Interviewer: What is the target?

Designer: An Hpt domain-containing protein from Roseobacteraceae, possibly just one domain of it. The site is an almost entirely helical surface that mixes hydrophobic and polar side chains.

Interviewer: The target sequence is: MTKDIIDPTVFEELCAAMGEDFVRELAATFLDDAENMFAELKGSVKNQDADTYRRAAHSIKSNAQTFGAITLSEQARDIELSGEIDGAAVDVLRATFDQTATALTGLLNG

The starting binder, a nanobody, is: DVQLQASGGGSVQAGGSLRLSCVASQNIFDILAMGWYRQVPGSQRERVALISKEITDYAGSVEGRFTISRDNAKNSIYLQMNNLKPEDSAVYYCRAFYGRSYWGQGTQVTVSS

In silico complex, binder last:
Amino acid sequence: MTKDIIDPTVFEELCAAMGEDFVRELAATFLDDAENMFAELKGSVKNQDADTYRRAAHSIKSNAQTFGAITLSEQARDIELSGEIDGAAVDVLRATFDQTATALTGLLNG
Amino acid sequence: DVQLQASGGGSVQAGGSLRLSCVASQNIFDILAMGWYRQVPGSQRERVALISKEITDYAGSVEGRFTISRDNAKNSIYLQMNNLKPEDSAVYYCRAFYGRSYWGQGTQVTVSS
């Protein structure tokens, strides 16, 4: 359990910029949208669709950065920039996302 | 990178209305949140209004007078400003939250007594 899952400084700055109630709703939207993003990413591996693979990874990276989800963002960036479709990398990213979702939910409920 | 282009500022008498527009360089459907901030010289930028896919939020000083909206087809958000007061005079900036934060160029709003 590290600051690399959710950087508290980034998260606090987001809350200051938007207000905590708005961030709570935004986080819920992100977690729901991420399920669609992972479905697209997994489908792109199956279909060998490099454009969808890169675009889905880019979206996950950018949204993770917004919440300070450092490890998730870095893994998504590596996928986006790799130039190679790698299903194992997508599986690792999904595991990191599940950890991120737990941490984010904990911050908003605690 | 997201590029934002704000327009619609101008001069108006107290009690008047203006509508600000902000056009984004990419599909705003993919952007988690956007909003309007304003700044008077010597002060920090202050939040005016926010919009996501699901909700809007307003600063207390503008609630009931300003309305933020989005048009995904035009890649734009808007700020309808009604019943303007001299204290609403500021440079208005649109902002997008998509990883880092992106700012448009300001548009001046001046409300005369």

How should I read the results?

Designer: Every structure and outcome here is a prediction, with no measured affinity behind it. Numbering runs sequentially along each chain, without an antibody scheme. Each candidate is built on, and compared with, the best design so far, called the reference.

Interviewer: The first candidate has L32R and R95H. The binder's L32, in CDR1, rests on target L26, T66 and F67, while R95, in CDR3, grazes target A17. Is the prediction better, worse or a tie?

Designer: Better, and both mutations enter the reference. R32 forms a salt bridge with target D33 and a hydrogen bond with N63, while H95 still only grazes A17. The charge pairing plausibly helps, though neither mutation is tested alone.

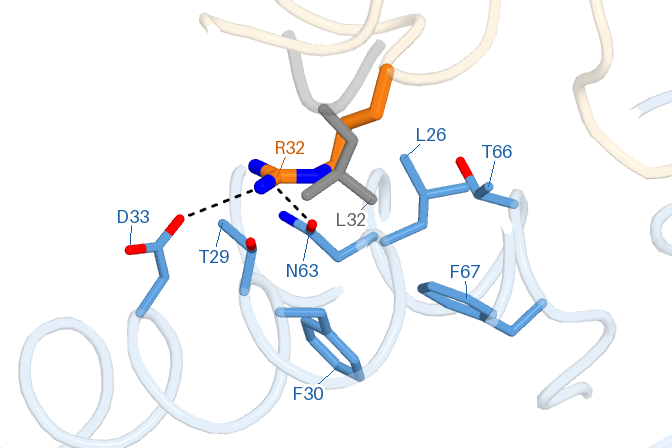
L32R near target L26, D33 and N63, with the old side chain gray, the new one orange and target residues blue. In every panel, a dashed line is a polar contact in that particular model; only those that persist from model to model count as bonds in the text.

Interviewer: Next come R32T and F97N. R32 holds that salt bridge, and F97, in CDR3, lies against target V10, E13 and L14. Do they compromise predicted recognition?

Designer: Yes, severely. T32 hydrogen-bonds to target T66 but loses the bridge, and N97 keeps only L14. Losing the charge or the large hydrophobic ring could be responsible.

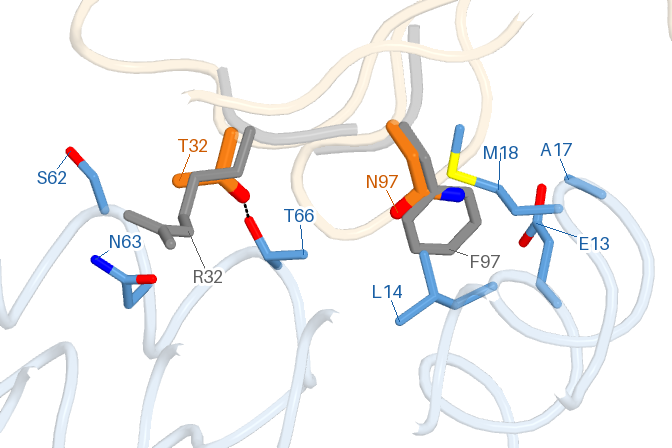
R32T and F97N with target L14, N63 and T66.

Interviewer: The binder's Y98, in CDR3, leans on target S62 and Q65 and hydrogen-bonds to the latter. How is modelled binding affected by Y98F?

Designer: It isn't, really, so Y98 stays. Phenylalanine keeps the packing without the hydrogen bond, suggesting the ring matters more than the hydroxyl.

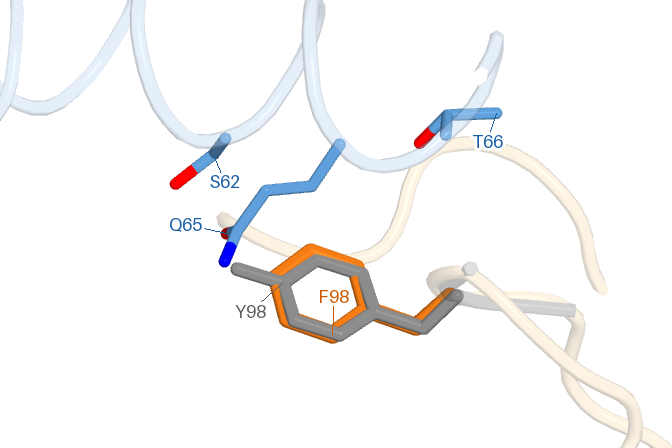
Y98F beside target S62, Q65 and T66.

Interviewer: F97Y adds a hydroxyl to the ring facing target V10, E13 and L14. What is the expected effect on binding?

Designer: Decline, and a large one. No reliable pose emerges, so contacts can't explain it. Perhaps this largely hydrophobic patch has no room or partner for a hydroxyl.

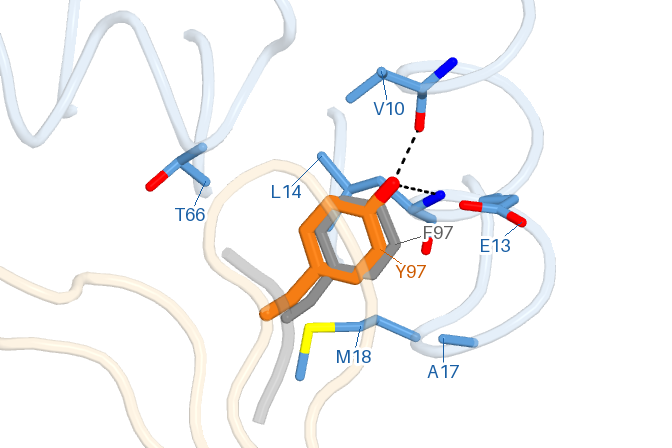
F97Y with target V10, E13 and L14.

Interviewer: Now pair F97Y with S52F, in CDR2, where the serine touches target F22. How would you tag that prediction?

Designer: Far worse, again without a trustworthy pose. F97Y does that by itself, so we learn little about S52F.

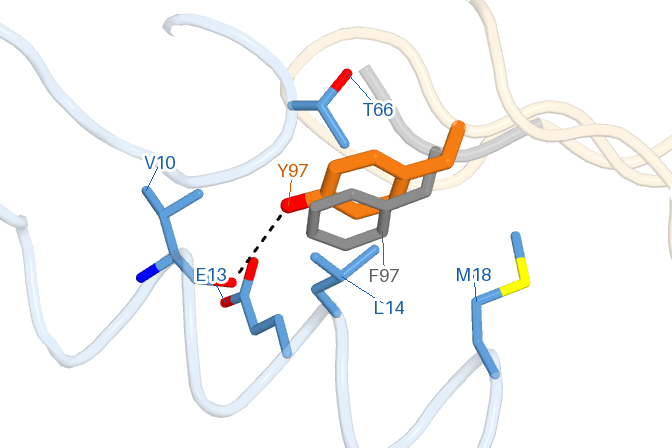
F97Y, from the double mutant, near target V10, L14 and M18.

Interviewer: Take D30E with F97A. D30, in CDR1, hydrogen-bonds to target H58 and also touches S62; F97 covers its usual patch. Is recognition expected to suffer?

Designer: Yes, it is worse. E30 keeps H58 but leaves S62, and A97 merely brushes target L14, M18 and T66. The missing ring is a likely cause, though D30E may contribute.

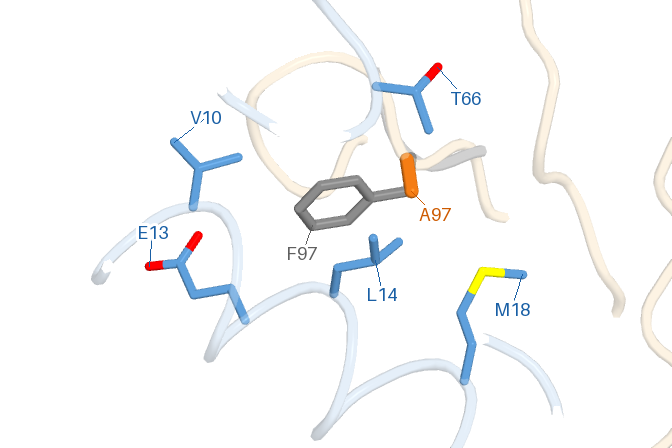
F97A with target L14, M18 and T66.

Interviewer: What does S52G do to predicted binding, given that the serine sits against target F22?

Designer: It improves it, and G52 joins the reference. Glycine hardly touches target F22 and L26, but the binder's I55 now reaches L26. Removing the side chain may let CDR2 settle against these hydrophobic residues, even though binder R32 and Y98 lose their hydrogen bonds to the target.

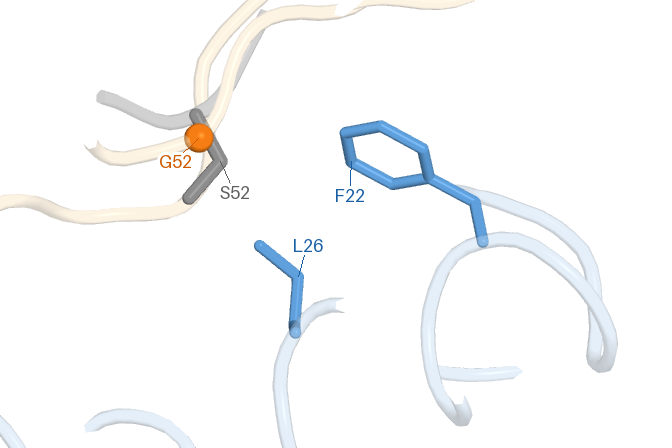
S52G next to target F22 and L26.

Interviewer: Its CDR2 neighbor I51 only skims target F22. A verdict on the computed consequence of I51L?

Designer: None. Leucine skims F22 too, as might be expected of a similar side chain with so little contact. I51 stays.

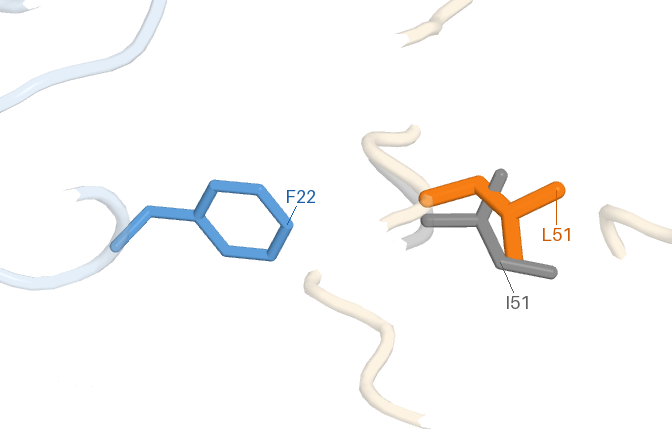
I51L near target F22.

Interviewer: Consider F97I with G99D, both in CDR3. F97 meets target V10, E13 and L14, and G99 makes a backbone-to-backbone hydrogen bond with target Q65. Better, worse or tied in the model?

Designer: Much worse. I97 touches target L14 and T66 instead, and D99 loses the backbone bond. The binder's framework R47 also releases the backbone of target A16 and A17. Either mutation might unseat the loop.

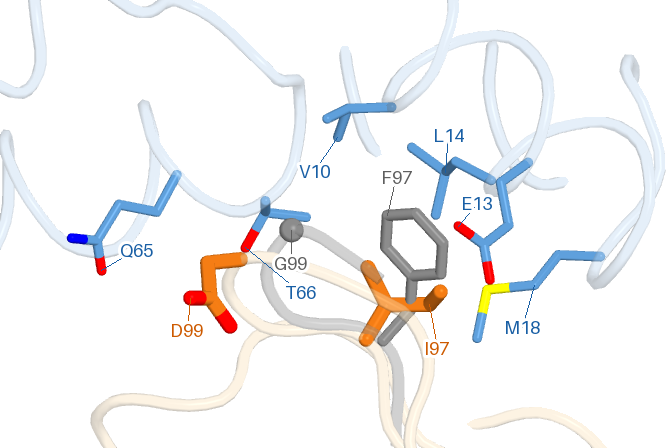
F97I and G99D with target V10, L14, Q65 and T66.

Interviewer: Then I55H and Y98W. I55, in CDR2, contacts target F22, E25 and L26, and Y98 rests on target S62 and Q65. Do these compromise modelled recognition?

Designer: No, recognition improves, and both are carried forward. H55 keeps F22 and E25. W98 spreads over target S62, Q65 and T66 and hydrogen-bonds to S62, including its backbone. Tryptophan's broad ring and NH donor seem suited to this polar surface, but the credit belongs to the pair.

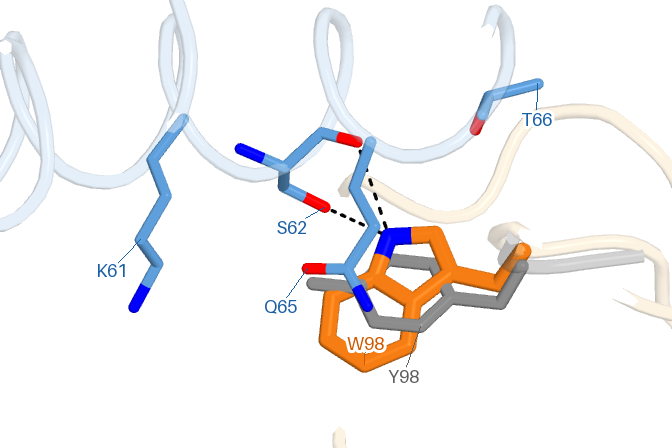
Y98W against target S62, Q65 and T66.

Interviewer: The binder's L50, in CDR2, nestles against target M18 and F22, and G99 bonds to target Q65's backbone. How is predicted binding affected by L50F with G99W?

Designer: Very negatively. There is no dependable pose to inspect. Added bulk at either close contact could be the trouble.

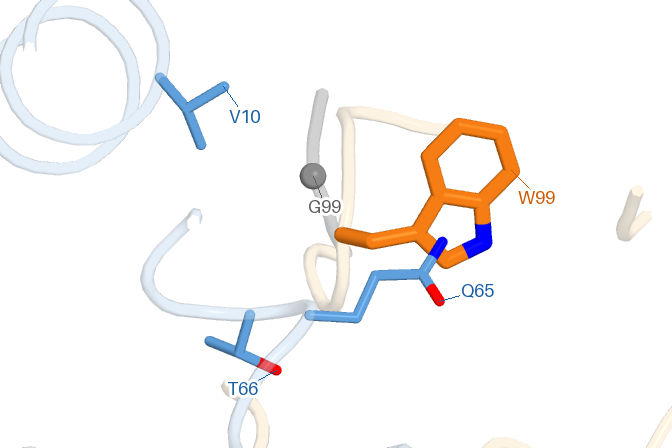
G99W laid onto the earlier design's pose, near target V10, Q65 and T66.

Interviewer: H55G and W98S replace the rings lying on target F22 and E25, and on S62, Q65 and T66. Your prediction?

Designer: Decline, a steep one. G55 and S98 scarcely reach the target, and position 98's hydrogen bonds vanish. Both are probably too small to cover these surfaces.

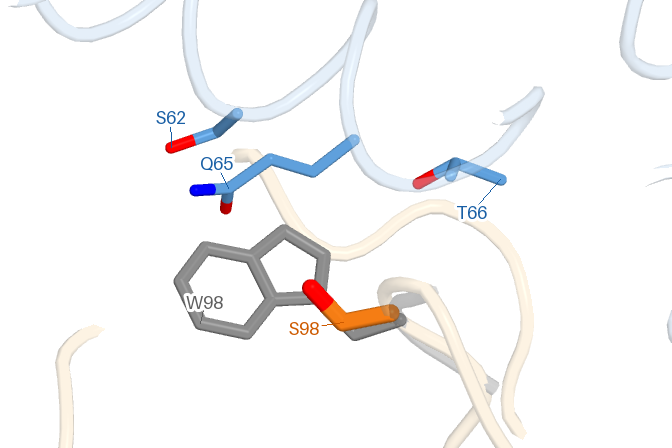
W98S with target Q65 and T66.

Interviewer: Try I51P with H55I. I51 grazes target F22, while H55 lies on F22 and E25. Which tag does the prediction get?

Designer: Tie, so the reference stands. P51 presses on F22, I55 has no stable contact, and the binder's F29 picks up target H58 and S62. Gains and losses may cancel in a shifted pose.

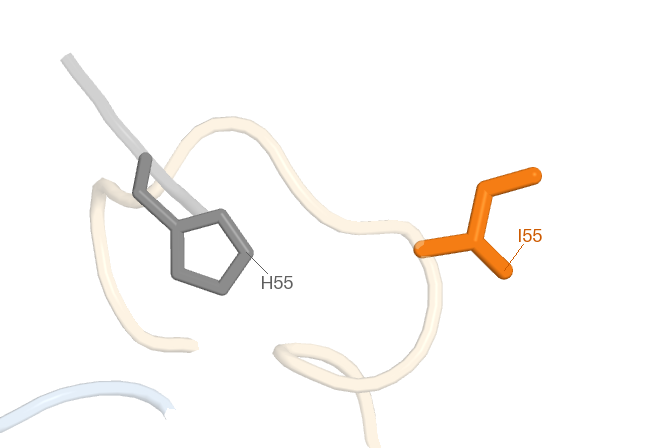
H55I, with the old binder laid onto the new pose and no target residue close enough to draw.

Interviewer: S101, in the binder's CDR3, just brushes target A17. Does S101Y compromise recognition in the model?

Designer: Yes, badly, and no credible pose remains. I can only infer crowding: a light contact need not mean room for a ring.

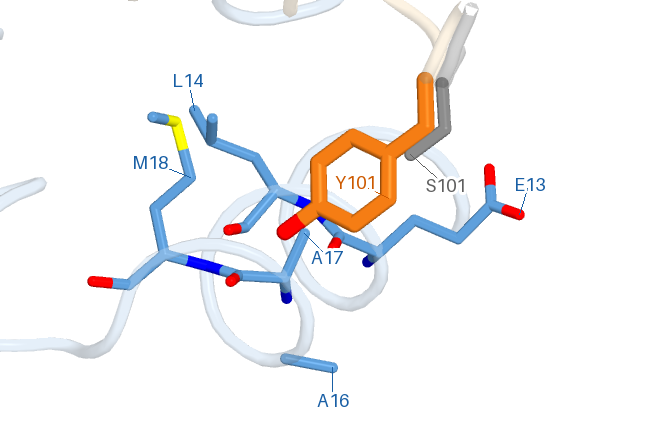
S101Y laid onto the earlier design's pose, near target E13, A17 and M18.

Interviewer: A33, in the binder's CDR1, touches target M18, and G52 skims target F22 and L26. How does expected binding respond to A33M with G52A?

Designer: Negatively, by a wide margin. M33 reaches target L14, M18, L26, T66 and F67, and A52 sits on F22 and L26. Yet binder R32 loses its bridge to target D33, and binder D30 leaves target S62. The extra volume may push CDR1 out of place.

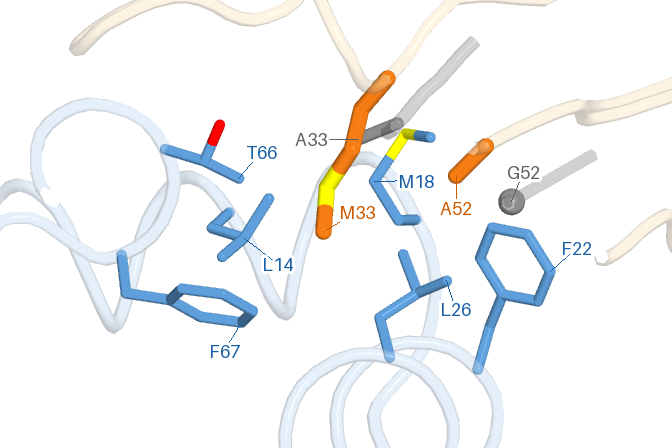
A33M and G52A among target M18, F22, L26 and F67.

Interviewer: Now K53R and R100L. K53, in CDR2, touches target T29 and forms a salt bridge with D33; R100, in CDR3, grazes target E13. The predicted consequence?

Designer: Decline, and a big one. R53 keeps the bridge, while L100 has no lasting contact. The binder's D30 and framework Y37 lose backbone hydrogen bonds to target S62 and A17, respectively. The local contacts don't explain so large a drop.

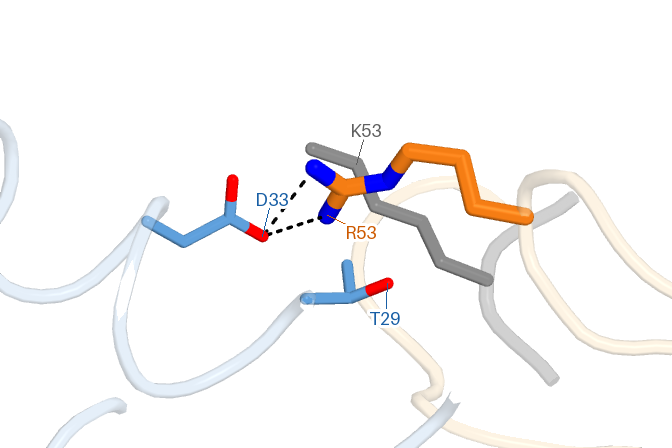
K53R beside target T29 and D33.

Interviewer: K53Y changes that same lysine on target T29 and D33. Is it modelled as better, worse or a tie?

Designer: A tie, and K53 stays. Tyrosine keeps T29 without the salt bridge. That bridge seems dispensable, perhaps because binder R32 also pairs with target D33.

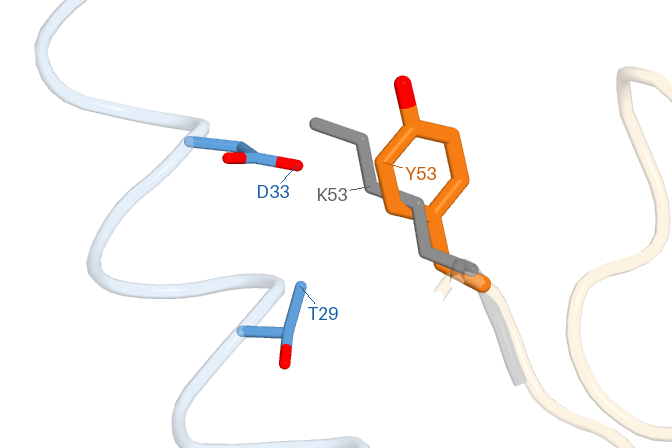
K53Y with target T29 and D33.

Interviewer: R32L and H55S alter that arginine and the histidine on target F22 and E25. Is predicted recognition compromised?

Designer: Yes, it is worse. L32 touches target N63 and F67 in place of the bridge, and S55 hardly meets its old partners. That fits a useful charge at 32, though the smaller residue at 55 could also be responsible.

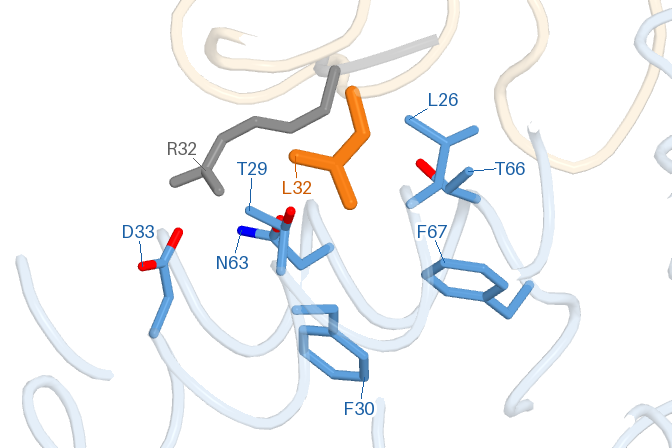
R32L near target D33, N63 and F67.

Interviewer: The binder's H95 lightly touches target A17 and M18. How is computed binding affected by H95Y?

Designer: Negatively. Tyrosine packs against both, but binder R47 loses target M18 and its hydrogen bond to A17's backbone, and binder D30 loses its bond to target S62. The larger ring may displace more useful contacts.

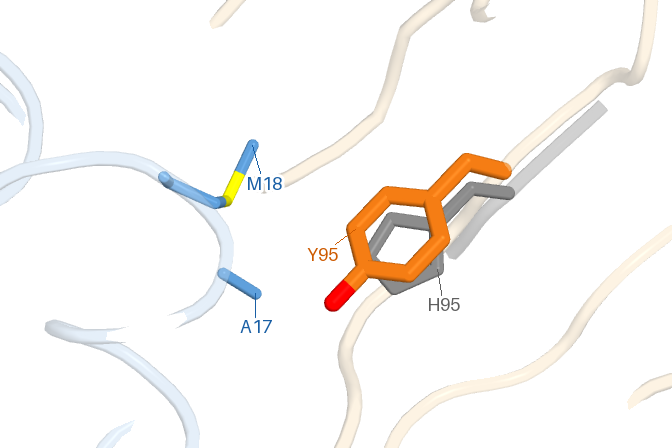
H95Y against target A17 and M18.

Interviewer: Which design comes out best overall?

Designer: The one carrying L32R, S52G, I55H, R95H and Y98W. It is predicted to bind far better than the start, with a confidently modelled interface.

Its sequence is: DVQLQASGGGSVQAGGSLRLSCVASQNIFDIRAMGWYRQVPGSQRERVALIGKEHTDYAGSVEGRFTISRDNAKNSIYLQMNNLKPEDSAVYYCHAFWGRSYWGQGTQVTVSS

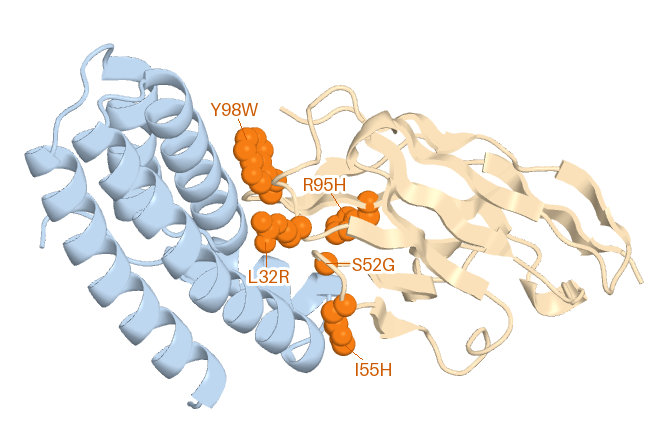
The whole final complex, with the target pale blue, the binder pale orange and side chains that differ from the start as orange spheres.

Interviewer: So what does this target want from a binder?

Designer: The predictions favor phenylalanine at binder position 97, on target V10, E13 and L14, and a broad aromatic at 98, on target S62, Q65 and T66. They favor arginine at 32 facing target D33 and glycine at 52 near target F22, though the evidence for R32 and W98 comes from paired mutations.

Around these, the binder's L50, H55 and D57 cover target F22, its Y37 and R47 hold the target backbone around A17, and its D30 and G99 hydrogen-bond to target S62 and Q65. Binder positions 51 and 53 tolerate some change.

The predictions argue against replacing F97, even with tyrosine, and against tyrosine at binder 95 or 101. Less certainly, they disfavor extra bulk at binder 33, 50, 52 and 99, and small residues at 55 and 98. Added packing appears not to pay when it costs the surrounding polar contacts.